User: What chemical problem does this site on mitochondrial inner membrane protease subunit 2, from flowering plants, pose for a nanobody?

Advisor: It mixes exposed nonpolar groups with serine-rich loops and charges of both signs. A binder has to cover the former without leaving polar groups buried and unpaired. None of these binders has been made or assayed, so all structures and outcomes are predictions.

User: Here are the sequences, numbered sequentially along each chain rather than by an antibody scheme.

Target: MGTLSSLWLLSKRVVTGGLIGITISDRWFSLNPVRGFSMQPTLVPFTQASVGSLGGDVLLVEKFCLEKYRFSHGDVIIFKSPSDHRRMMVKRLIALPGDWIRDPESHDIIQIPYGHCWVEGDNSTSSFDSRAFGPIPLGLVKGRATHVIWPPQRVGRVQKRMPTGRISSI

Starting nanobody: QVQLVESGGGLVRTGGSLRLSCAASGSIDKNYVFKWYRQAPGLQREWIATIFSDGRVRYASSVEGRFTGSRENEETVYLYLNNLEPEDTAVYYCEVMSEYDELHYWGQGTQVTVSS

In silico complex, binder last:
Amino acid sequence: MGTLSSLWLLSKRVVTGGLIGITISDRWFSLNPVRGFSMQPTLVPFTQASVGSLGGDVLLVEKFCLEKYRFSHGDVIIFKSPSDHRRMMVKRLIALPGDWIRDPESHDIIQIPYGHCWVEGDNSTSSFDSRAFGPIPLGLVKGRATHVIWPPQRVGRVQKRMPTGRISSI
Amino acid sequence: QVQLVESGGGLVRTGGSLRLSCAASGSIDKNYVFKWYRQAPGLQREWIATIFSDGRVRYASSVEGRFTGSRENEETVYLYLNNLEPEDTAVYYCEVMSEYDELHYWGQGTQVTVSS
């Protein structure tokens, strides 16, 4: 009774814990390794050029923002590529629906459509973002990066930042 | 890994027209943004036009109304140079960025010479 009941109860707890963990990962949080150089220097990608291919940033991504579209200017977001829905991207949210942004090359002012946002990488010289594909539907956003949780020397909050001169406020 | 083939340059008289082309290949995906630049001797490189992945085109003010960019397909773009003037004489470059690696790739350039 004691040993077999204890093993059965422990077995149930392990299975329950696993199901809760899967549910939390599906609904509330995820961990995302940084790939690509578009968010340098804010985020450091995992690269094969590193000694031992170690030391890329891993992000804690929260999904609470998706329920009521609780996004702010300067948030770092994870989203599906508008061109290839199997590819996930990490960029900074620059503009929200109804905002006006200035194109730095043409100086034209563009209004962000309802239900869309404008995203840009922090690495201005190496970022395939809304400057290449235009505004993205908010429905493509899968979460907001809150912290770097790995490597230990880089653990901390992801800073909310805005480039100067990008939004023409109304 | 992305490779660019530029063509269409040459010698033309003032008021003439040319069509430049740029074809990209070698990326796993075909989602490209293209930019056109030119560089006259002794001058800095000048941005001319951007052809976005969705087909939109933006132009520098110096060429707007005379030059037209278009996307034939995902891998090929054109730049139509109209009403050319001797000041348009330069090497014209194509730059591409692909979604896959987010790196800039440059063509070798094509010479455009406008005679009076």
């Amino acid at each position: 009774m004691g040993t077999l009941s204890s093993l059965w109860l422990l077995s149930k707890r392990v299975v329950t814990g696993g199901l809760i963990g899967i549910t939390i990962s599906d609904r509330w949080f995820s961990l995302n390794p940084v790939r690509g150089f578009s968010m340098q220097p804010t985020l450091v990608p995992f690269t094969q050029a590193s000694v031992g291919s170690l030391g890329g940033d891993v992000l804690l991504v929260e999904k609470f923002c998706l329920e009521k579209y609780r996004f702010s200017h300067g948030d770092v977001i994870i989203f599906k590529s508008p061109s290839d829905h199997r590819r996930m991207m990490v960029k900074r949210l620059i503009a929200l629906p109804g905002d006006w942004i200035r194109d730095p090359e043409s100086h034209d002012i563009i209004q962000i459509p309802y239900g869309h946002c404008w995203v840009e990488g922090d690495n201005s010289t190496s970022s395939f973002d809304s400057r290449a594909f235009g505004p993205i539907p908010l429905g493509l956003v899968k979460g907001r990066a809150t912290h770097v949780i790995w490597p230990p020397q880089r653990v901390g909050r992801v800073q909310k930042r805005m480039p100067t001169g990008r939004i023409s406020s109304i | 890994q992305v490779q660019l083939v530029e063509s269409g340059g040459g010698l033309v008289r003032t008021g003439g027209s040319l069509r430049l082309s740029c074809a990209a290949s070698g990326s796993i995906d075909k989602n490209y943004v293209f930019k056109w630049y030119r560089q006259a001797p002794g001058l800095q490189r000048e941005w001319i036009a951007t052809i976005f992945s969705d087909g939109r085109v933006r132009y520098a003010s110096s060429v707007e109304g005379r030059f037209t960019g278009s996307r034939e397909n995902e891998e090929t773009v054109y730049l139509y140079l109209n009403n050319l003037e001797p000041e348009d004489t330069a090497v014209y470059y194509c730059e591409v960025m692909s979604e896959y690696d987010e790196l800039h790739y440059w063509g070798q350039g094509t010479q455009v010479t406008v005679s009076s």

With that nanobody as the baseline, does the CDR3 mutation E99A improve binding?

Advisor: No, predicted binding is worse. Alanine keeps the backbone hydrogen bond to target Arg87 and the contact with target Phe128, but loses the glutamate's hydrogen bond to target Ser81, which probably explains the cost.

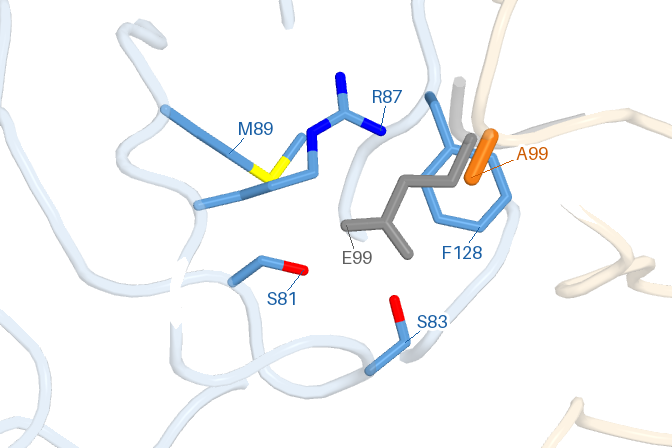
E99A near target Ser81, Arg87 and Phe128, with the old side chain gray, the new one orange and target residues blue. Each close-up shows one of several predicted models, with close polar atoms joined by dashes; the discussion ignores those that don't recur across predictions.

User: Claim: N31L, in CDR1, makes a better binder than the baseline. Agree or disagree?

Advisor: Disagree; it is predicted to bind worse. Asn31 lies against target Ser83 and hydrogen-bonds to it. Leucine's side chain cannot form that bond, and the variant has no reliable docking position.

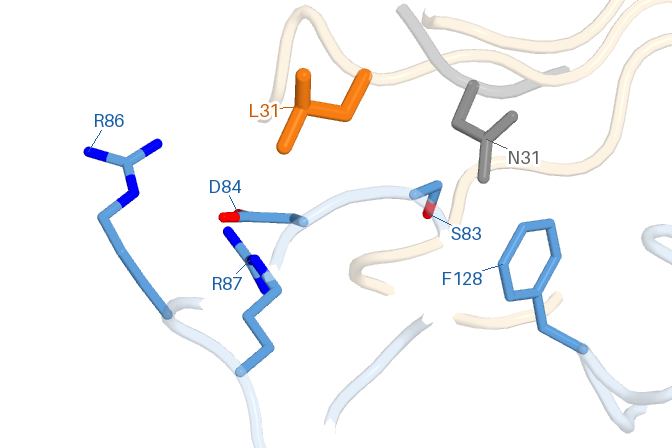
N31L near target Ser83, Asp84 and Arg87.

User: Is F52P, in CDR2, harmful or helpful?

Advisor: Neither; it is roughly neutral in the model. Phe52 rests on target Arg131 and Ala132, whereas proline makes no lasting contact. Binder Glu99 gains a salt bridge to target Arg87, which may compensate. The baseline stays.

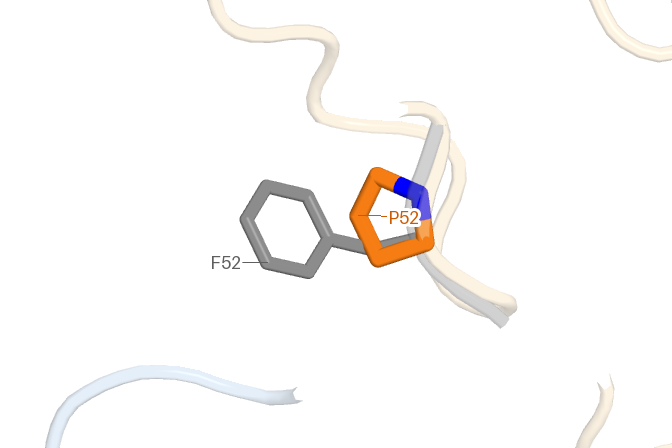
F52P, with the old binder laid onto the new pose and no target residue close enough to draw.

User: Does the nanobody bind better with K35V in CDR1 and S98G in CDR3?

Advisor: No, the prediction is worse. Lys35's salt bridge to target Glu105 disappears, valine only grazes target Ala132, and glycine loses Ser98's light touch on target Phe128. The binder also shifts. The lost charge pair is a plausible cause, but neither mutation is isolated.

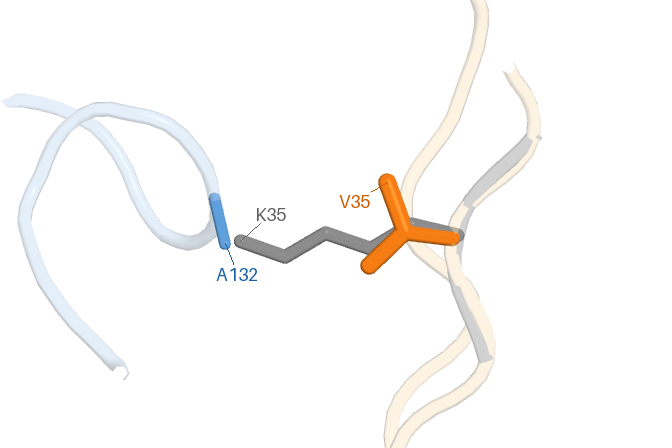
K35V near target Ala132, with the old binder laid onto the new pose.

User: Claim: Y100E, in CDR3, beats the baseline. Agree?

Advisor: Agree, it is predicted to bind better and becomes the baseline. Tyr100's backbone hydrogen-bonds to target Arg87, while Glu100 only brushes that residue. Elsewhere, binder Tyr37 gains contact with target Glu105, and binder Met97 with target Ala132. Attraction to the arginine may help, but the contacts give no clear explanation.

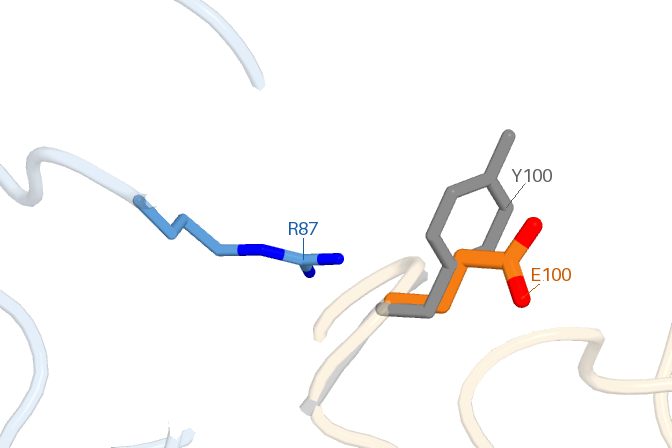
Y100E near target Arg87.

User: On this baseline, is E99A harmful or helpful?

Advisor: Harmful, by prediction. Glu99 hydrogen-bonds to target Ser81 and, through its backbone, to target Arg87, while lying against Arg87 and Phe128. Alanine retains only the Phe128 contact. The neighboring Glu100 apparently cannot stand in for it.

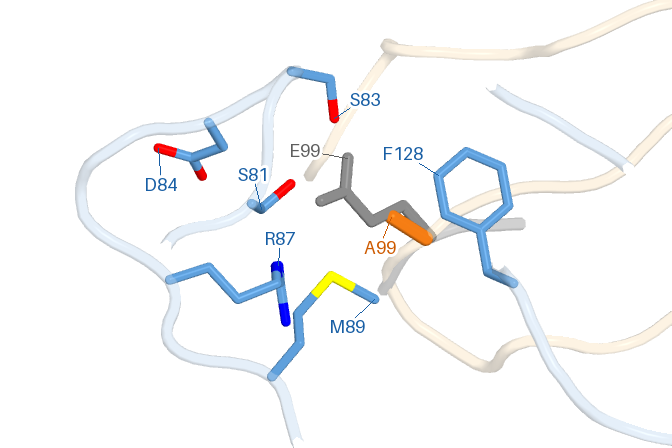
E99A near target Ser81, Arg87 and Phe128.

User: Does V33A, in CDR1, improve binding?

Advisor: Yes, modelled binding is better, and the mutation is carried forward. Like valine, alanine touches target Phe128 and Ala132. Binder Phe52 gains contact with target Arg131 and Gly134, and binder Ser53 gains a backbone-to-backbone hydrogen bond with Ala132. The smaller side chain probably lets CDR2 settle closer.

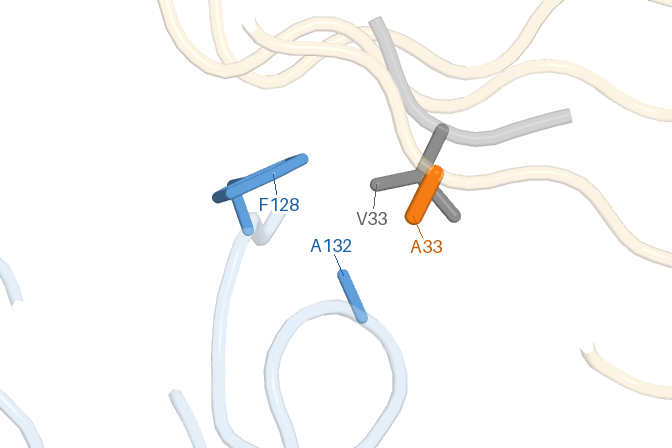
V33A near target Phe128 and Ala132.

User: Claim: A33D with L103S, in CDR3, makes a better binder. Agree?

Advisor: Disagree; it is predicted to bind far worse, with no dependable pose. Ala33 sits against target Phe128 and Ala132, while Leu103 only skims target Ser126. Burying a carboxylate on that nonpolar patch is probably costly, though L103S could contribute.

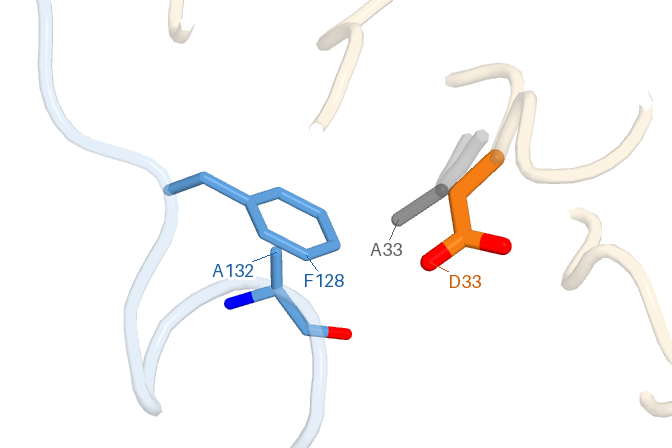
A33D near target Phe128 and Ala132.

User: Is S53P in CDR2, together with S98F, harmful or helpful?

Advisor: Very harmful in the prediction, which finds no convincing complex. Ser53 hydrogen-bonds to target Ser83 and to the backbone of target Ala132; proline has neither a hydroxyl nor a backbone NH. Phenylalanine may also be too large where Ser98 grazes target Phe128. Either could be responsible.

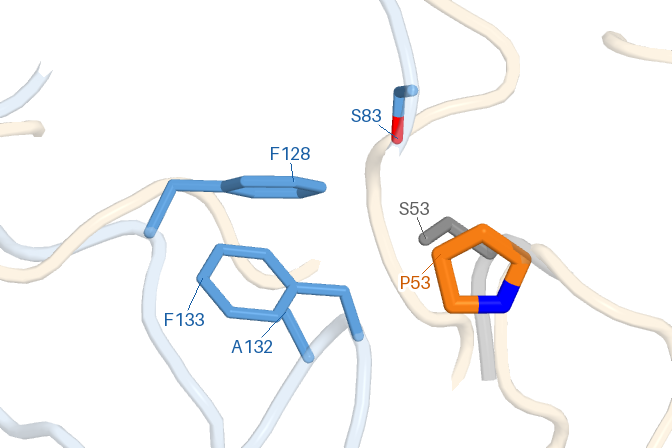
S53P near target Ser83, Phe128 and Ala132, with the variant laid onto the earlier pose.

User: Does binding improve with Y32W in CDR1 and Y59F in CDR2?

Advisor: No, it is computed to be far worse. Tryptophan loses Tyr32's faint contact with target Phe128, while residue 59 still just reaches target Asp108. Binder Glu99 and Glu102 lose backbone hydrogen bonds to target Arg87 and Ser127, respectively. That suggests an indirect disturbance of CDR3, attributable to neither mutation alone.

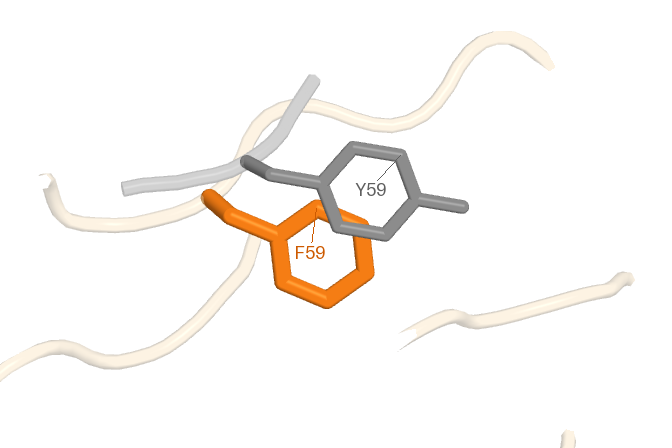
Y59F, with no target residue close enough to draw.

User: Claim: F52L with E99A beats the baseline. Agree?

Advisor: Disagree; predicted binding is far worse, and the pose moves. Phe52 spans target Arg131 through Gly134, but leucine reaches only Phe133. Ala99 loses the hydrogen bonds to target Ser81 and Ser83 and the salt bridge to target Arg87. E99A is unfavorable alone on earlier baselines, so leucine's share is uncertain.

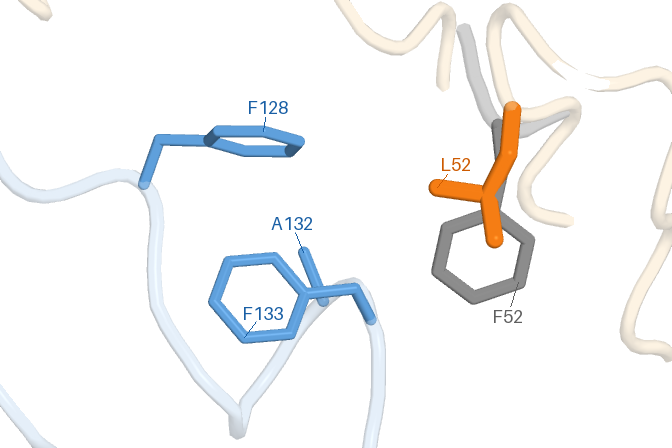
F52L near target Phe128, Ala132 and Phe133, with the old binder laid onto the new pose.

User: Is S98M harmful or helpful?

Advisor: Severely harmful, according to the model. Ser98 has only a glancing contact with target Phe128, yet methionine leaves the binder without a trustworthy placement. A larger side chain may distort CDR3, which would also fit the trial containing S98F.

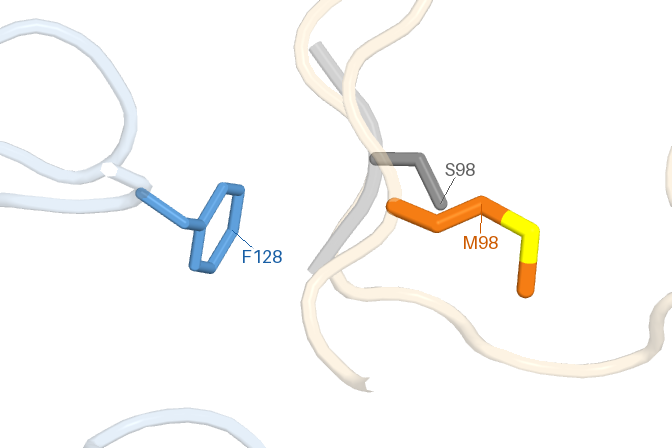
S98M near target Phe128.

User: Does the CDR3 mutation E102Y improve binding?

Advisor: No, the prediction is far worse. Glu102 forms salt bridges with target Arg87 and Lys91 and hydrogen-bonds to the backbone of target Phe128. Tyrosine keeps only a backbone bond to target Ser127 and contact with Phe128. A neutral ring apparently cannot replace a carboxylate beside these positive charges.

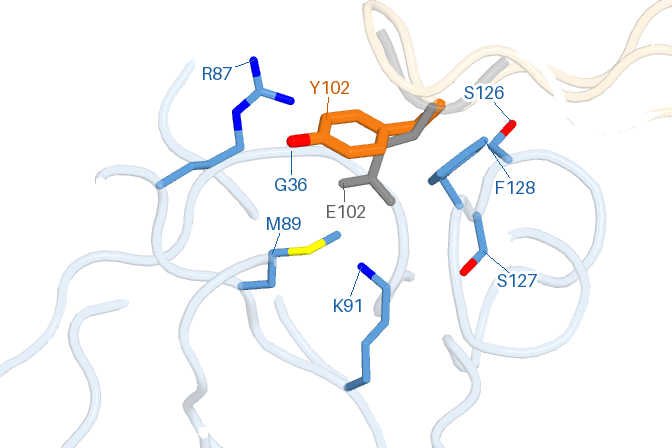
E102Y near target Arg87, Lys91, Ser127 and Phe128.

User: Claim: D54G with Y59K, both in CDR2, makes a better binder. Agree?

Advisor: Disagree; it is expected to bind far worse, and its docking is uncertain. Asp54 and Tyr59 only brush target Phe133 and Asp108, respectively. Such light contacts do not explain so large a loss.

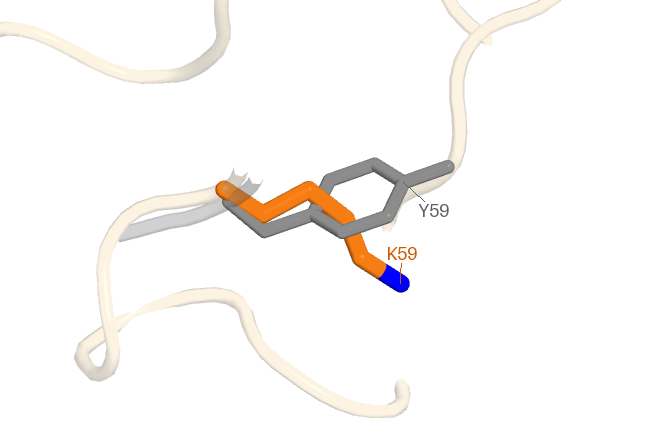
Y59K, with the variant laid onto the earlier pose and no target residue close enough to draw.

User: Is R58S, in CDR2, harmful or helpful?

Advisor: Neither; the predicted effect is about neutral, and the baseline stays. Arg58 forms a salt bridge with target Asp103 and leans on target Ile110, and serine keeps neither contact. Perhaps the charge pair only just repays the cost of shedding water.

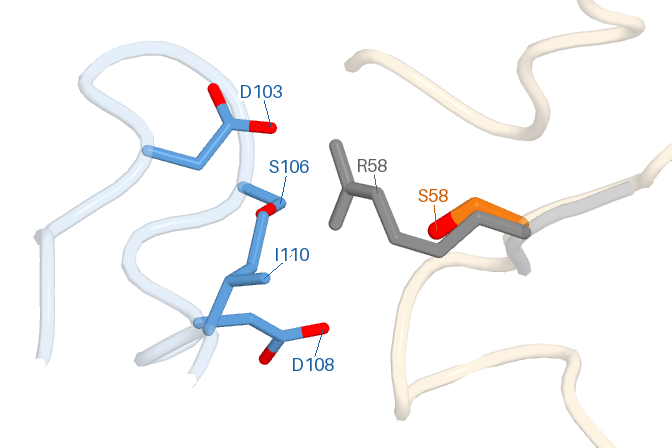
R58S near target Asp103, Asp108 and Ile110.

User: Does the nanobody bind better with Y32T?

Advisor: No, about the same in the model, so it is not kept. Tyrosine and threonine both only graze target Phe128, suggesting that the ring adds little here.

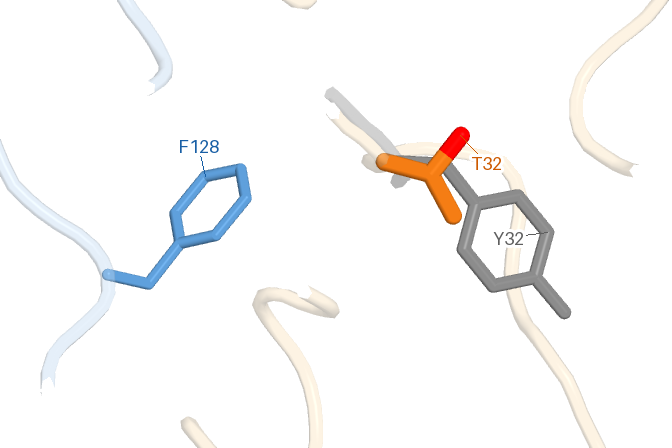
Y32T near target Phe128.

User: Claim: D29S in CDR1, together with S53V, beats the baseline. Agree?

Advisor: Agree, predicted binding is better, and both are kept. Ser29 loses aspartate's faint contact with target Arg87. Val53 trades serine's hydrogen bond to target Ser83 for nonpolar contact with target Phe128, preserving the backbone bond to target Ala132. Binder Asn31 gains a hydrogen bond to Ser83's backbone. Better coverage of Phe128 may explain the gain, but neither mutation is isolated.

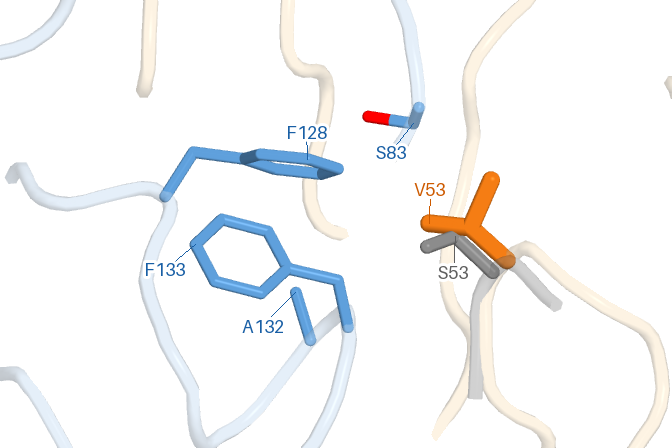
S53V near target Ser83, Phe128 and Ala132.

User: Which design is best overall?

Advisor: The one carrying D29S, V33A, S53V and Y100E. It is predicted to bind far better than the start, with a confidently modelled interface.

Final nanobody: QVQLVESGGGLVRTGGSLRLSCAASGSISKNYAFKWYRQAPGLQREWIATIFVDGRVRYASSVEGRFTGSRENEETVYLYLNNLEPEDTAVYYCEVMSEEDELHYWGQGTQVTVSS

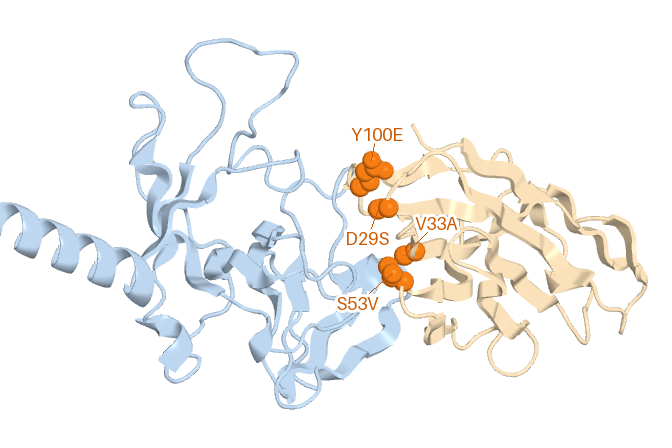
The final complex, with the target pale blue, the binder pale orange and side chains that differ from the start as orange spheres.

User: What does this target want from a binder?

Advisor: The predictions favor acidic CDR3 residues beside nonpolar coverage of target Phe128 and Ala132. Binder Glu102 pairs with target Arg87 and Lys91, binder Glu99 hydrogen-bonds to target Ser81 and Ser83, and glutamate is preferred over tyrosine at binder position 100.

On the nonpolar patch, they favor a small alanine at binder position 33 and, less certainly, valine at 53 with its backbone bond intact. Polar Asn31 suits target Ser83, and Lys35 probably earns its place opposite target Glu105. Binder Phe52, Arg58 and Tyr32 each tolerate at least one replacement.

The predictions argue against removing the carboxylate at binder position 99 or 102, placing leucine at 31, or adding bulk at 98. Charge at 33 and proline at 53 also look risky, though each appears only alongside another mutation.